User: One helix lysine on this target, touched by several heavy-chain loops at once, catches my eye. The target is the heme-degrading monooxygenase HmoA from Trichococcus.
Target sequence: MFIQARKLSIARGFSEAAVNKFKTSTLLPQQPGFDSIETYLRSVNKESEEVLVLIKWDTKKDWQNWEKSDVHKAGHRIKKERPEYILGMEMSYYESF
The starting antibody, heavy-chain and light-chain variable domains: VH: QVQLVQSGAEVKKPGESVKVSCKASGYIYDTFLMHWVRQAPGQGLEWMGWIELLLGLTQYNEKFKGRVTITADKSTSTAYMELSSLRSEDTAVYYCARKSNGKLYWGQGTTVTVSS VL: DIQMTQSPSSLSASVGDRVTITCKASQNIDNKLAWYQQKPGKAPKLLISSASYLQSGVPSRFSGSGSGTDFTLTISSLQPEDFATYFCQQRLDTSLTFGQGTKVEIK

The two are predicted to dock like this:
Amino acid sequence: MFIQARKLSIARGFSEAAVNKFKTSTLLPQQPGFDSIETYLRSVNKESEEVLVLIKWDTKKDWQNWEKSDVHKAGHRIKKERPEYILGMEMSYYESF
Amino acid sequence: QVQLVQSGAEVKKPGESVKVSCKASGYIYDTFLMHWVRQAPGQGLEWMGWIELLLGLTQYNEKFKGRVTITADKSTSTAYMELSSLRSEDTAVYYCARKSNGKLYWGQGTTVTVSS
Amino acid sequence: DIQMTQSPSSLSASVGDRVTITCKASQNIDNKLAWYQQKPGKAPKLLISSASYLQSGVPSRFSGSGSGTDFTLTISSLQPEDFATYFCQQRLDTSLTFGQGTKVEIK
Repeated sequence: MFIQARKLSIARGFSEAAVNKFKTSTLLPQQPGFDSIETYLRSVNKESEEVLVLIKWDTKKDWQNWEKSDVHKAGHRIKKERPEYILGMEMSYYESF
Repeated sequence: QVQLVQSGAEVKKPGESVKVSCKASGYIYDTFLMHWVRQAPGQGLEWMGWIELLLGLTQYNEKFKGRVTITADKSTSTAYMELSSLRSEDTAVYYCARKSNGKLYWGQGTTVTVSS
Repeated sequence: DIQMTQSPSSLSASVGDRVTITCKASQNIDNKLAWYQQKPGKAPKLLISSASYLQSGVPSRFSGSGSGTDFTLTISSLQPEDFATYFCQQRLDTSLTFGQGTKVEIK
């Protein structure tokens, strides 16, 4: 199992909007080795929330193949405009052991 | 723990349709594949297709030649499989199965009997 | 489409016997193969993933081997609870293609 973790800092009240925008992508469920996406919410303070998105893959190679695909690169062009309610994003990677 | 609860057994006549439901426990914001798999008496497991419940994306086994329709109701986290133009050879146990964490989590199965 | 062919379709064995079941894929699937055990009236249970990775709680008498197109499930010493039907499944793509199954019966 290989996991790409996206930690999003979100303006309070906008976490559902952020999650819905991410999940409107139709590309991931069709990718070889795609497992699932899990989403978690944490309240941080009066002005912000945190959304943790775990994109799970059967293997690291499956994730590498997705990262290098023409389909994924085309999706990056569409996603360059960040909504104002997304205050920041951190990326982390995990392997099951 | 993930739980999948399917609708009850059905008896049908040739030429009719059947619609089987599968309710998933869990949060509506997760993305996963819900598979439909059937098993005729004494036979192997046959994959029918999958749906991603939140977005409604589907992929089908071409062997069913458009007889299968897989849908979802995201407000209730329920997937549906409809098989039309039933034949006696469609008599089987129909399973839903969720792929998550490298595993398949299976429903209890729904027996569909097609007889004249 | 990937085809999965198991052999034998059935076998009879005694407690303590070594049992070998084979699975052949119609194309190279690397190590992306799983083995399942199914008992009557129950959903399949995962035994082995990635051709040879034994699942937690599965007895060590079960082992898997192979890569590419040819795969083997071995039960080193058959126990009474092992009488069941066994299926292989390819995991190369998002479809779930199963072998036809091998029924292991008491002799």
That lysine is target Lys23. What surrounds it?

Expert: Acidic Glu16 and Asp62 sit on helices, Glu38 on a strand, and Pro29 and Phe34 offer greasy surface. Binder residues are numbered sequentially along each chain. Every structure and outcome here comes from a prediction model, not from an experiment.

User: The first trial makes three mutations: heavy-chain Leu55 to Trp in CDR-H2, with Ser100 to Ala and Gly102 to Glu in CDR-H3. Leu55 lies against target Lys23, Ser100 grazes Asp35, Ser36 and Glu38, and Gly102's backbone hydrogen-bonds to Asp35. Does it help?

Expert: It scores below the start as a predicted binder, so the start remains the running best. The variant has no reliably placed interface, so its new contacts can't be read. One possible factor is Glu102, which brings negative charge near target Asp35.

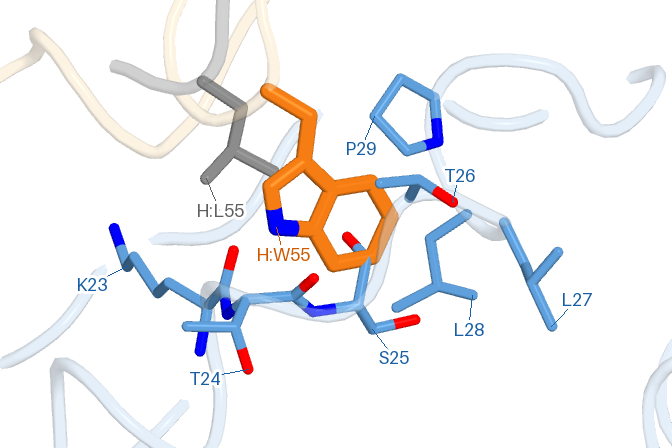
Heavy-chain Leu55 to Trp near target Lys23, Thr26 and Pro29, with the old side chain in gray, the new one in orange and the target in blue. Throughout, dashed lines are the polar contacts of just the one model drawn; some don't hold up in repeat predictions, and the text doesn't count them.

User: Next, in CDR-H1, heavy-chain Asp30 to Gly and Leu33 to Ser. Asp30 rests against target Glu38 and its side chain hydrogen-bonds to the backbone of Thr39; Leu33 brushes Pro29.

Expert: This is a poorer predicted binder, and the running best stands. Again the model gives no trustworthy placement. Glycine has no side chain with which to hold Thr39, which may contribute.

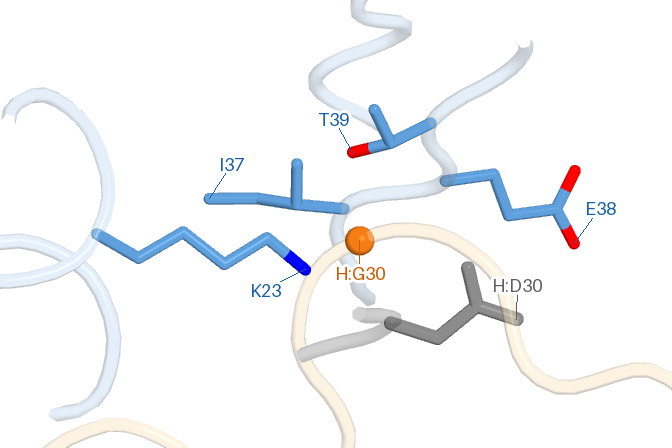
Heavy-chain Asp30 to Gly, beside target Lys23, Ile37, Glu38 and Thr39.

User: The third trial has heavy-chain Glu52 to Asp in CDR-H2, heavy-chain Asn101 to Gly in CDR-H3 and light-chain Asp30 to Asn in CDR-L1. Glu52 lies on target Pro29. Asn101 bonds to Asp35 through its backbone and to Lys56 through its side chain. Light-chain Asp30 has no steady contact.

Expert: Predicted affinity decreases, and nothing is carried forward. The new interface is too uncertain to describe. Gly101 cannot offer a side chain to target Lys56, a plausible part of the loss.

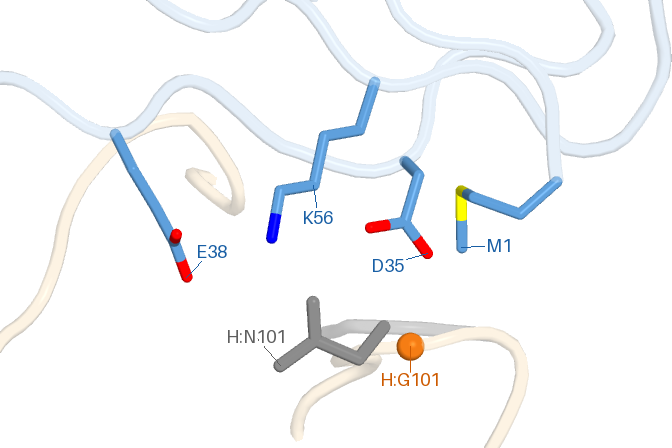
Heavy-chain Asn101 to Gly, near target Met1, Asp35, Glu38 and Lys56.

User: Then heavy-chain Asp30 to Asn, heavy-chain Leu54 to Phe in CDR-H2 and light-chain Lys32 to Arg in CDR-L1. Asp30 has the Glu38 and Thr39 contacts already described, Leu54 covers target Lys23, and light-chain Lys32 forms a salt bridge with Asp62.

Expert: It ranks higher as a predicted binder and becomes the running best, with all three mutations kept. Asn30 and light-chain Arg32 preserve the old contacts, while Phe54 reaches Thr24 as well as Lys23. Some neighboring contacts with Lys23 and Thr26 are lost, though Ile28's backbone now bonds to Lys23. Removing a negative charge beside Glu38 may help, but the three changes can't be separated.

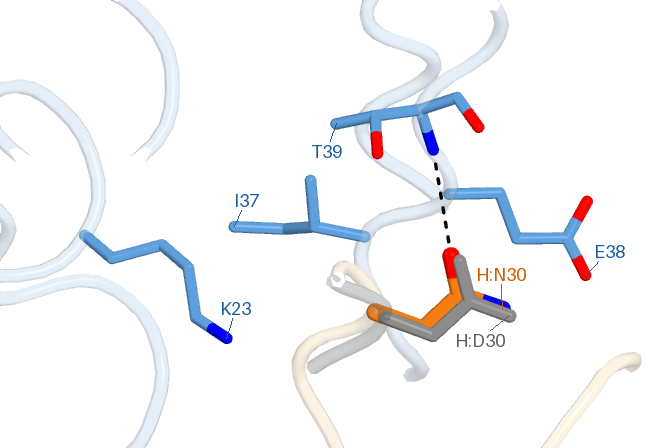
Heavy-chain Asp30 to Asn, with target Lys23, Ile37, Glu38 and Thr39.

User: Now heavy-chain Tyr29 to Gly in CDR-H1 and light-chain Tyr53 to Phe in CDR-L2. Tyr29 lies over target Glu16 and Val19, and its backbone bonds to Thr39. Light-chain Tyr53 just brushes Phe97.

Expert: The variant is expected to be a weaker binder than the running best, which is unchanged. Gly29 keeps the backbone bond to Thr39 but not the contacts with Glu16 and Val19, presumably because the aromatic ring is gone. Light-chain Phe53 has no steady contact, and Ile28 loses its bond to Lys23.

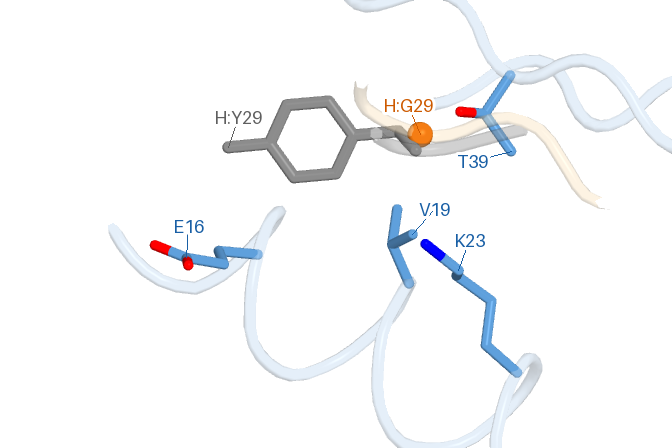
Heavy-chain Tyr29 to Gly, near target Glu16, Val19, Lys23 and Thr39.

User: What of heavy-chain Phe54 to Leu, together with Ser100 to Gln? Phe54 covers target Lys23 and Thr24; Ser100 still only skims Asp35, Ser36 and Glu38.

Expert: It scores below the running best in the predictions, so Phe54 and Ser100 stay. No dependable contacts emerge for the variant. Leucine is smaller than phenylalanine and may cover less of the helix, but Gln100 changed too.

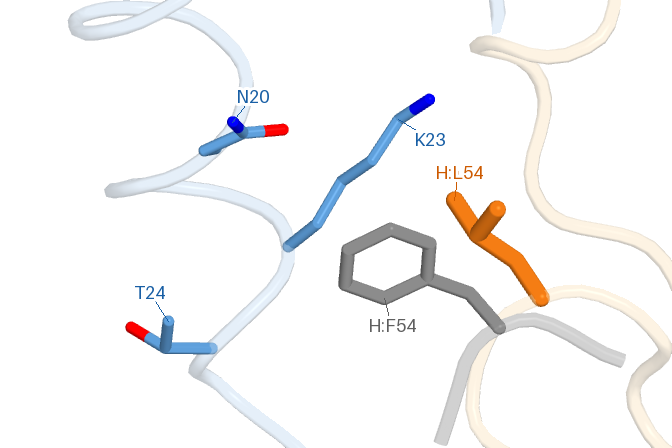
Heavy-chain Phe54 to Leu, against target Asn20, Lys23 and Thr24.

User: The next trial keeps Phe54 and pairs Ser100 to Gln with heavy-chain Phe32 to Tyr in CDR-H1. Phe32 lightly meets target Ser36, and Ser100 is as before.

Expert: Predicted affinity increases, and both mutations join the running best. Tyr32 now rests on Ser36 and Glu38 and hydrogen-bonds to Glu38; Gln100 also bonds to Glu38. Thr31 and Leu33 gain contact with Phe34. The likely reason is that two polar groups now serve an acidic residue, though their shares are unknown.

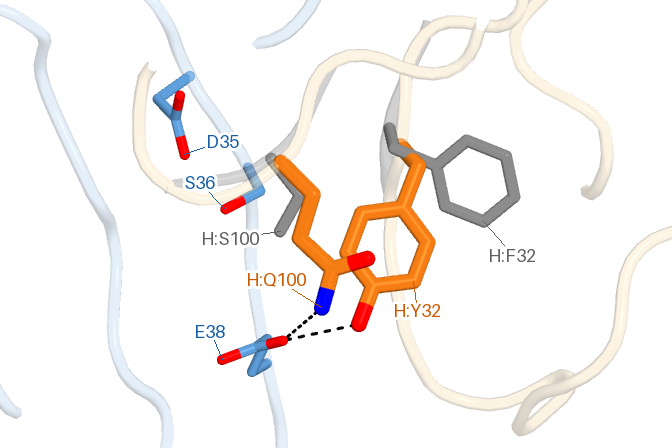
Heavy-chain Phe32 to Tyr and Ser100 to Gln, around target Asp35, Ser36 and Glu38.

User: Two CDR-H1 neighbors change next: heavy-chain Asn30 to Thr and Thr31 to Ile. Asn30 touches target Glu38 and hydrogen-bonds to Lys23 and Thr39. Thr31 meets Phe34 and Ile37, with a backbone pairing to Ile37.

Expert: This ranks far lower as a predicted binder, and the running best keeps Asn30 and Thr31. Thr30 merely grazes Ile37 and Glu38. Ile31 keeps its pairing and touches Phe22 and Lys23, but not Phe34, and Tyr32 loses its bond to Glu38. Threonine's shorter side chain, without an amide, may not replace asparagine; the pair leaves the blame open.

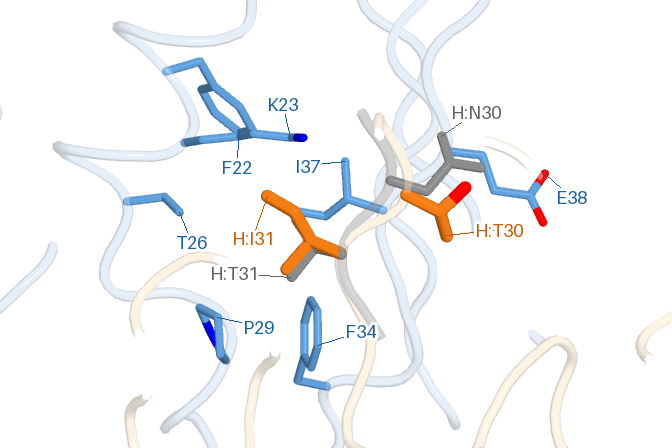
Heavy-chain Asn30 to Thr and Thr31 to Ile, near target Lys23, Phe34, Ile37 and Glu38.

User: Next come heavy-chain Phe54 to Asn, Lys99 to Tyr and Gly102 to Ile. Phe54 lies on target Asn20, Lys23 and Thr24. Lys99, in CDR-H3, forms a salt bridge with Asp58, lies on Asp35 and bonds to Phe34's backbone. Gly102's backbone bonds to Asp35.

Expert: It is a far poorer predicted binder, and none of the three is kept. The model cannot place this interface with confidence. Tyrosine lacks the positive charge that pairs with Asp58, one likely cost among three changes.

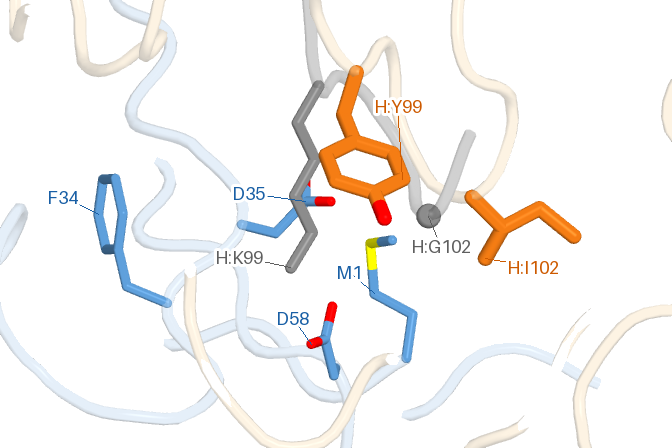
Heavy-chain Lys99 to Tyr and Gly102 to Ile, beside target Met1, Phe34, Asp35 and Asp58.

User: Thr31 to Ile returns, this time with Asn30 left alone and light-chain Asn31 to Asp in CDR-L1. Heavy-chain Thr31 touches target Phe34 and Ile37; light-chain Asn31 has no steady contact.

Expert: The variant is expected to be a stronger binder and becomes the running best, with both mutations carried forward. Ile31 keeps Phe34, Ile37 and the backbone pairing, and adds Lys23. Light-chain Asp31 still lacks a steady contact. A greasy side chain plausibly suits Phe34 and Ile37, but the light-chain change isn't isolated.

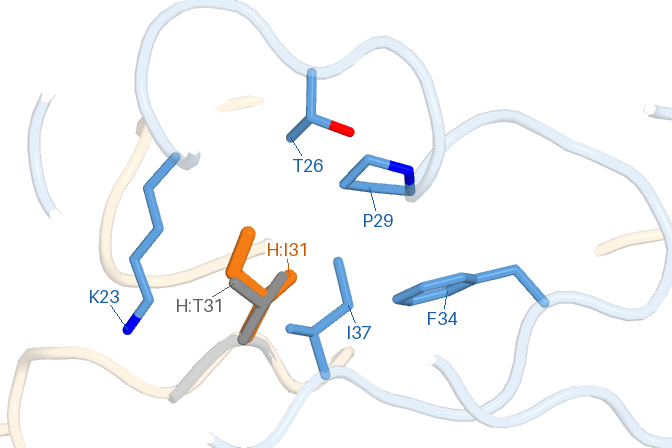
Heavy-chain Thr31 to Ile, with target Lys23, Phe34 and Ile37.

User: Would heavy-chain Leu33 to Phe and Leu55 to Ile fit? Leu33 covers target Pro29 and Phe34; Leu55 lies on Thr24.

Expert: The combination scores far below the running best, which keeps both leucines. Yet Phe33 and Ile55 show the same contacts as the residues they replace, so the contacts don't explain this predicted drop.

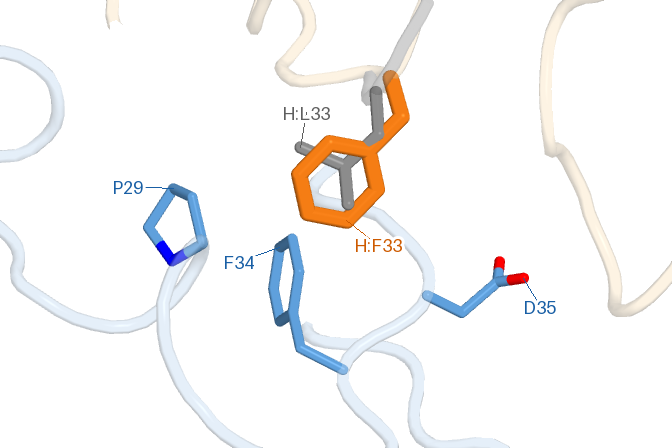
Heavy-chain Leu33 to Phe, near target Pro29, Phe34 and Asp35.

User: Glu38 is acidic, so heavy-chain Asn30 to Arg sounds tempting. It comes with light-chain Leu92 to Ile in CDR-L3. Asn30 touches target Glu38 and bonds to Thr39's backbone; light-chain Leu92 only skims Pro32.

Expert: Predicted affinity decreases by a large margin, and Asn30 stays in the running best. Arg30 does lie against Glu38, but the bond to Thr39 is gone, Tyr32 loses Glu38 and Leu33 loses Phe34. Light-chain Ile92 behaves like the old leucine. Arginine's bulk may disturb its neighbors.

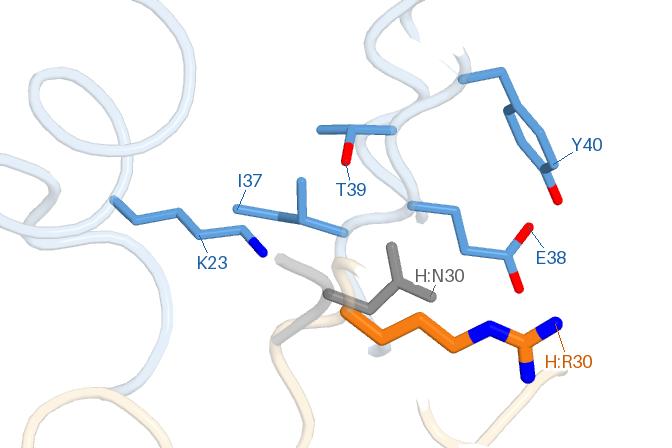
Heavy-chain Asn30 to Arg, with target Lys23, Ile37, Glu38 and Thr39.

User: Heavy-chain Tyr29 to Asn and Asn30 to Thr come next. Tyr29 contacts target Val19, hydrogen-bonds to Glu16 and has its backbone bond to Thr39; Asn30 holds Glu38 and Thr39.

Expert: As a predicted binder it ranks far lower, leaving the running best intact. Asn29 retains only the backbone bond, and Thr30 skims Ser36, Ile37 and Glu38. Ile31 loses Phe34, and Tyr32 loses Ser36 and its bond to Glu38. Asparagine is small and has no aromatic ring to cover Val19, a likely contributor.

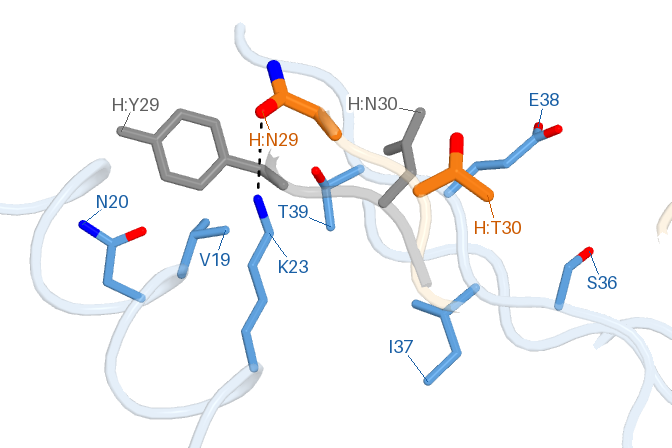
Heavy-chain Tyr29 to Asn and Asn30 to Thr, near target Val19, Lys23, Glu38 and Thr39.

User: And Asn30 to Thr with heavy-chain Leu57 to Lys in CDR-H2? Asn30 has the same two partners, and Leu57 lies on target Gln30.

Expert: This too is a far weaker binder by prediction, and neither mutation is adopted. Thr30 still touches Glu38 but loses Thr39's backbone, while Lys57 stays on Gln30. Nearby, Tyr29 loses its packing against Glu16, and Ile31 trades Phe34 for Phe22. The missing amide at position 30 again looks relevant.

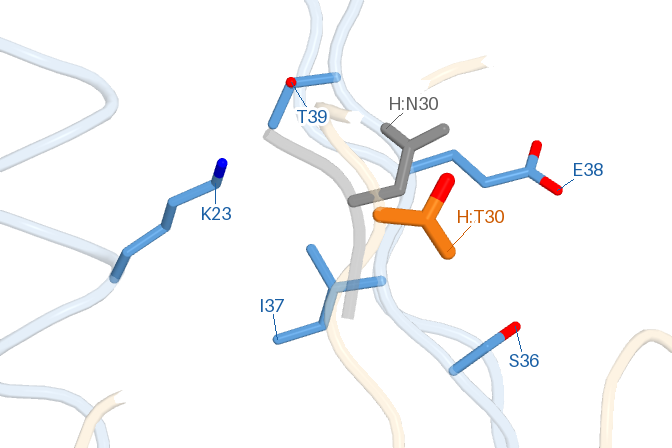
Heavy-chain Asn30 to Thr, near target Lys23, Ser36, Glu38 and Thr39.

User: Then heavy-chain Glu52 to Leu and Lys99 to Ile. Glu52 covers target Pro29; Lys99 has its salt bridge to Asp58 and its contacts with Phe34 and Asp35.

Expert: The result scores far below the running best, so the charged pair remains. No interface is predicted clearly enough to read. Isoleucine cannot pair with Asp58's charge, a probable part of the loss.

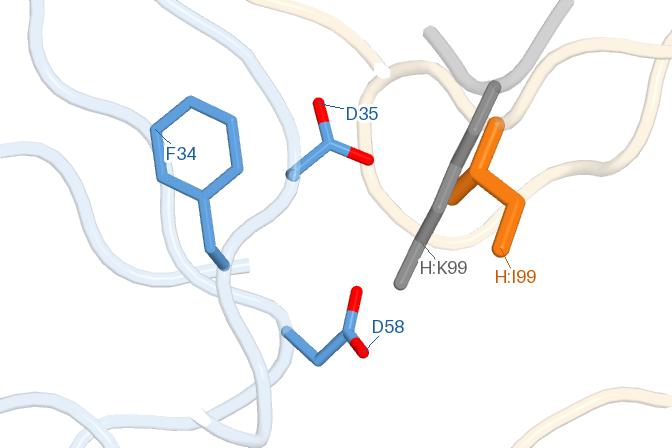
Heavy-chain Lys99 to Ile, beside target Phe34, Asp35 and Asp58.

User: Perhaps a smaller ring works: heavy-chain Tyr29 to His, with Asn101 to Thr. Tyr29 touches target Glu16 and Val19; Asn101 bonds to Asp35 and Lys56.

Expert: It is a much poorer predicted binder, and the running best holds. His29 keeps just its backbone bond to Thr39, whereas Thr101 preserves both of Asn101's bonds. That points toward position 29, where the smaller ring may not reach Glu16 and Val19, without proving it.

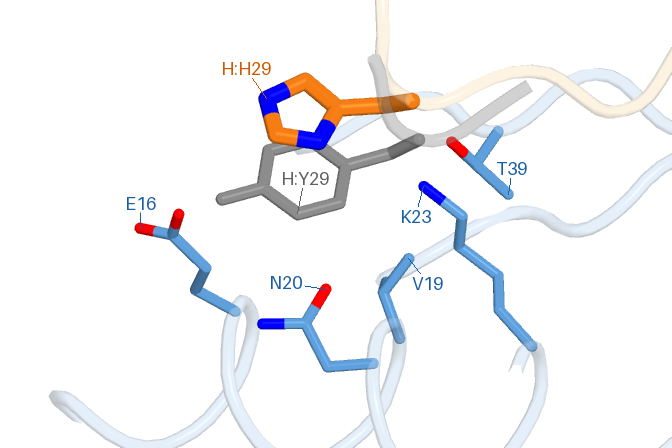
Heavy-chain Tyr29 to His, near target Glu16, Val19, Lys23 and Thr39.

User: Now heavy-chain Ile31 to Arg, Trp50 to Leu and Phe54 to Leu. Ile31 touches target Lys23, Phe34 and Ile37, Trp50 grazes Pro29, and Phe54 covers Lys23 and Thr24.

Expert: Predicted affinity falls far below that of the running best, which is unchanged. The new contacts can't be resolved. Arg31 would put positive charge near Lys23, a plausible problem among three changes.

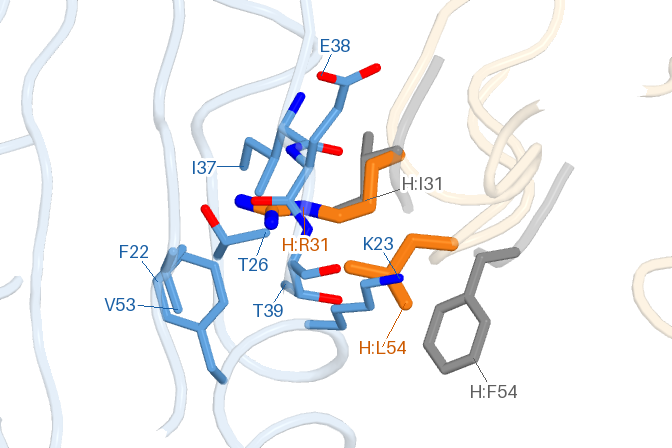
Heavy-chain Ile31 to Arg and Phe54 to Leu, around target Lys23, Ile37 and Glu38.

User: Which design finishes on top?

Expert: The one from the trial that paired heavy-chain Thr31 to Ile with light-chain Asn31 to Asp. It ranks far above the start as a predicted binder, though its modelled interface is only moderately confident.
Best design: VH: QVQLVQSGAEVKKPGESVKVSCKASGYIYNIYLMHWVRQAPGQGLEWMGWIELFLGLTQYNEKFKGRVTITADKSTSTAYMELSSLRSEDTAVYYCARKQNGKLYWGQGTTVTVSS VL: DIQMTQSPSSLSASVGDRVTITCKASQNIDDRLAWYQQKPGKAPKLLISSASYLQSGVPSRFSGSGSGTDFTLTISSLQPEDFATYFCQQRLDTSLTFGQGTKVEIK

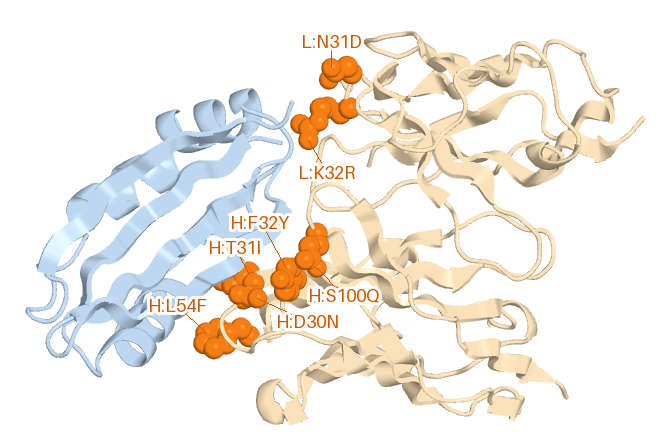
The whole complex, with the target in pale blue, the binder in pale orange and the side chains that differ from the start as orange spheres.

User: What, then, does this target want from a binder?

Expert: The predictions favor a CDR-H1 that runs along the strand and helix: Tyr29 over Glu16 and Val19, Asn30 bonding to Thr39's backbone, greasy Ile31 on Phe34 and Ile37, Tyr32 bonding to Glu38, and Leu33 on Pro29 and Phe34. At 29, Gly, Asn and His all fare worse; at 30, so do Gly, Thr and Arg. In CDR-H2, aromatic Phe54 suits Lys23 and Thr24 better than Leu or Asn appears to.

In CDR-H3, keep positive Lys99 for Asp58, polar Gln100 for Glu38, a side chain at 101 that can bond to Lys56, and small Gly102 by Asp35. On the light chain, a positive residue at 32 meets Asp62. Avoid trimming Tyr29, losing the charge at 99 or placing a positive charge at 31. Since every trial combined mutations, these are leanings, not isolated effects, and real binding remains untested.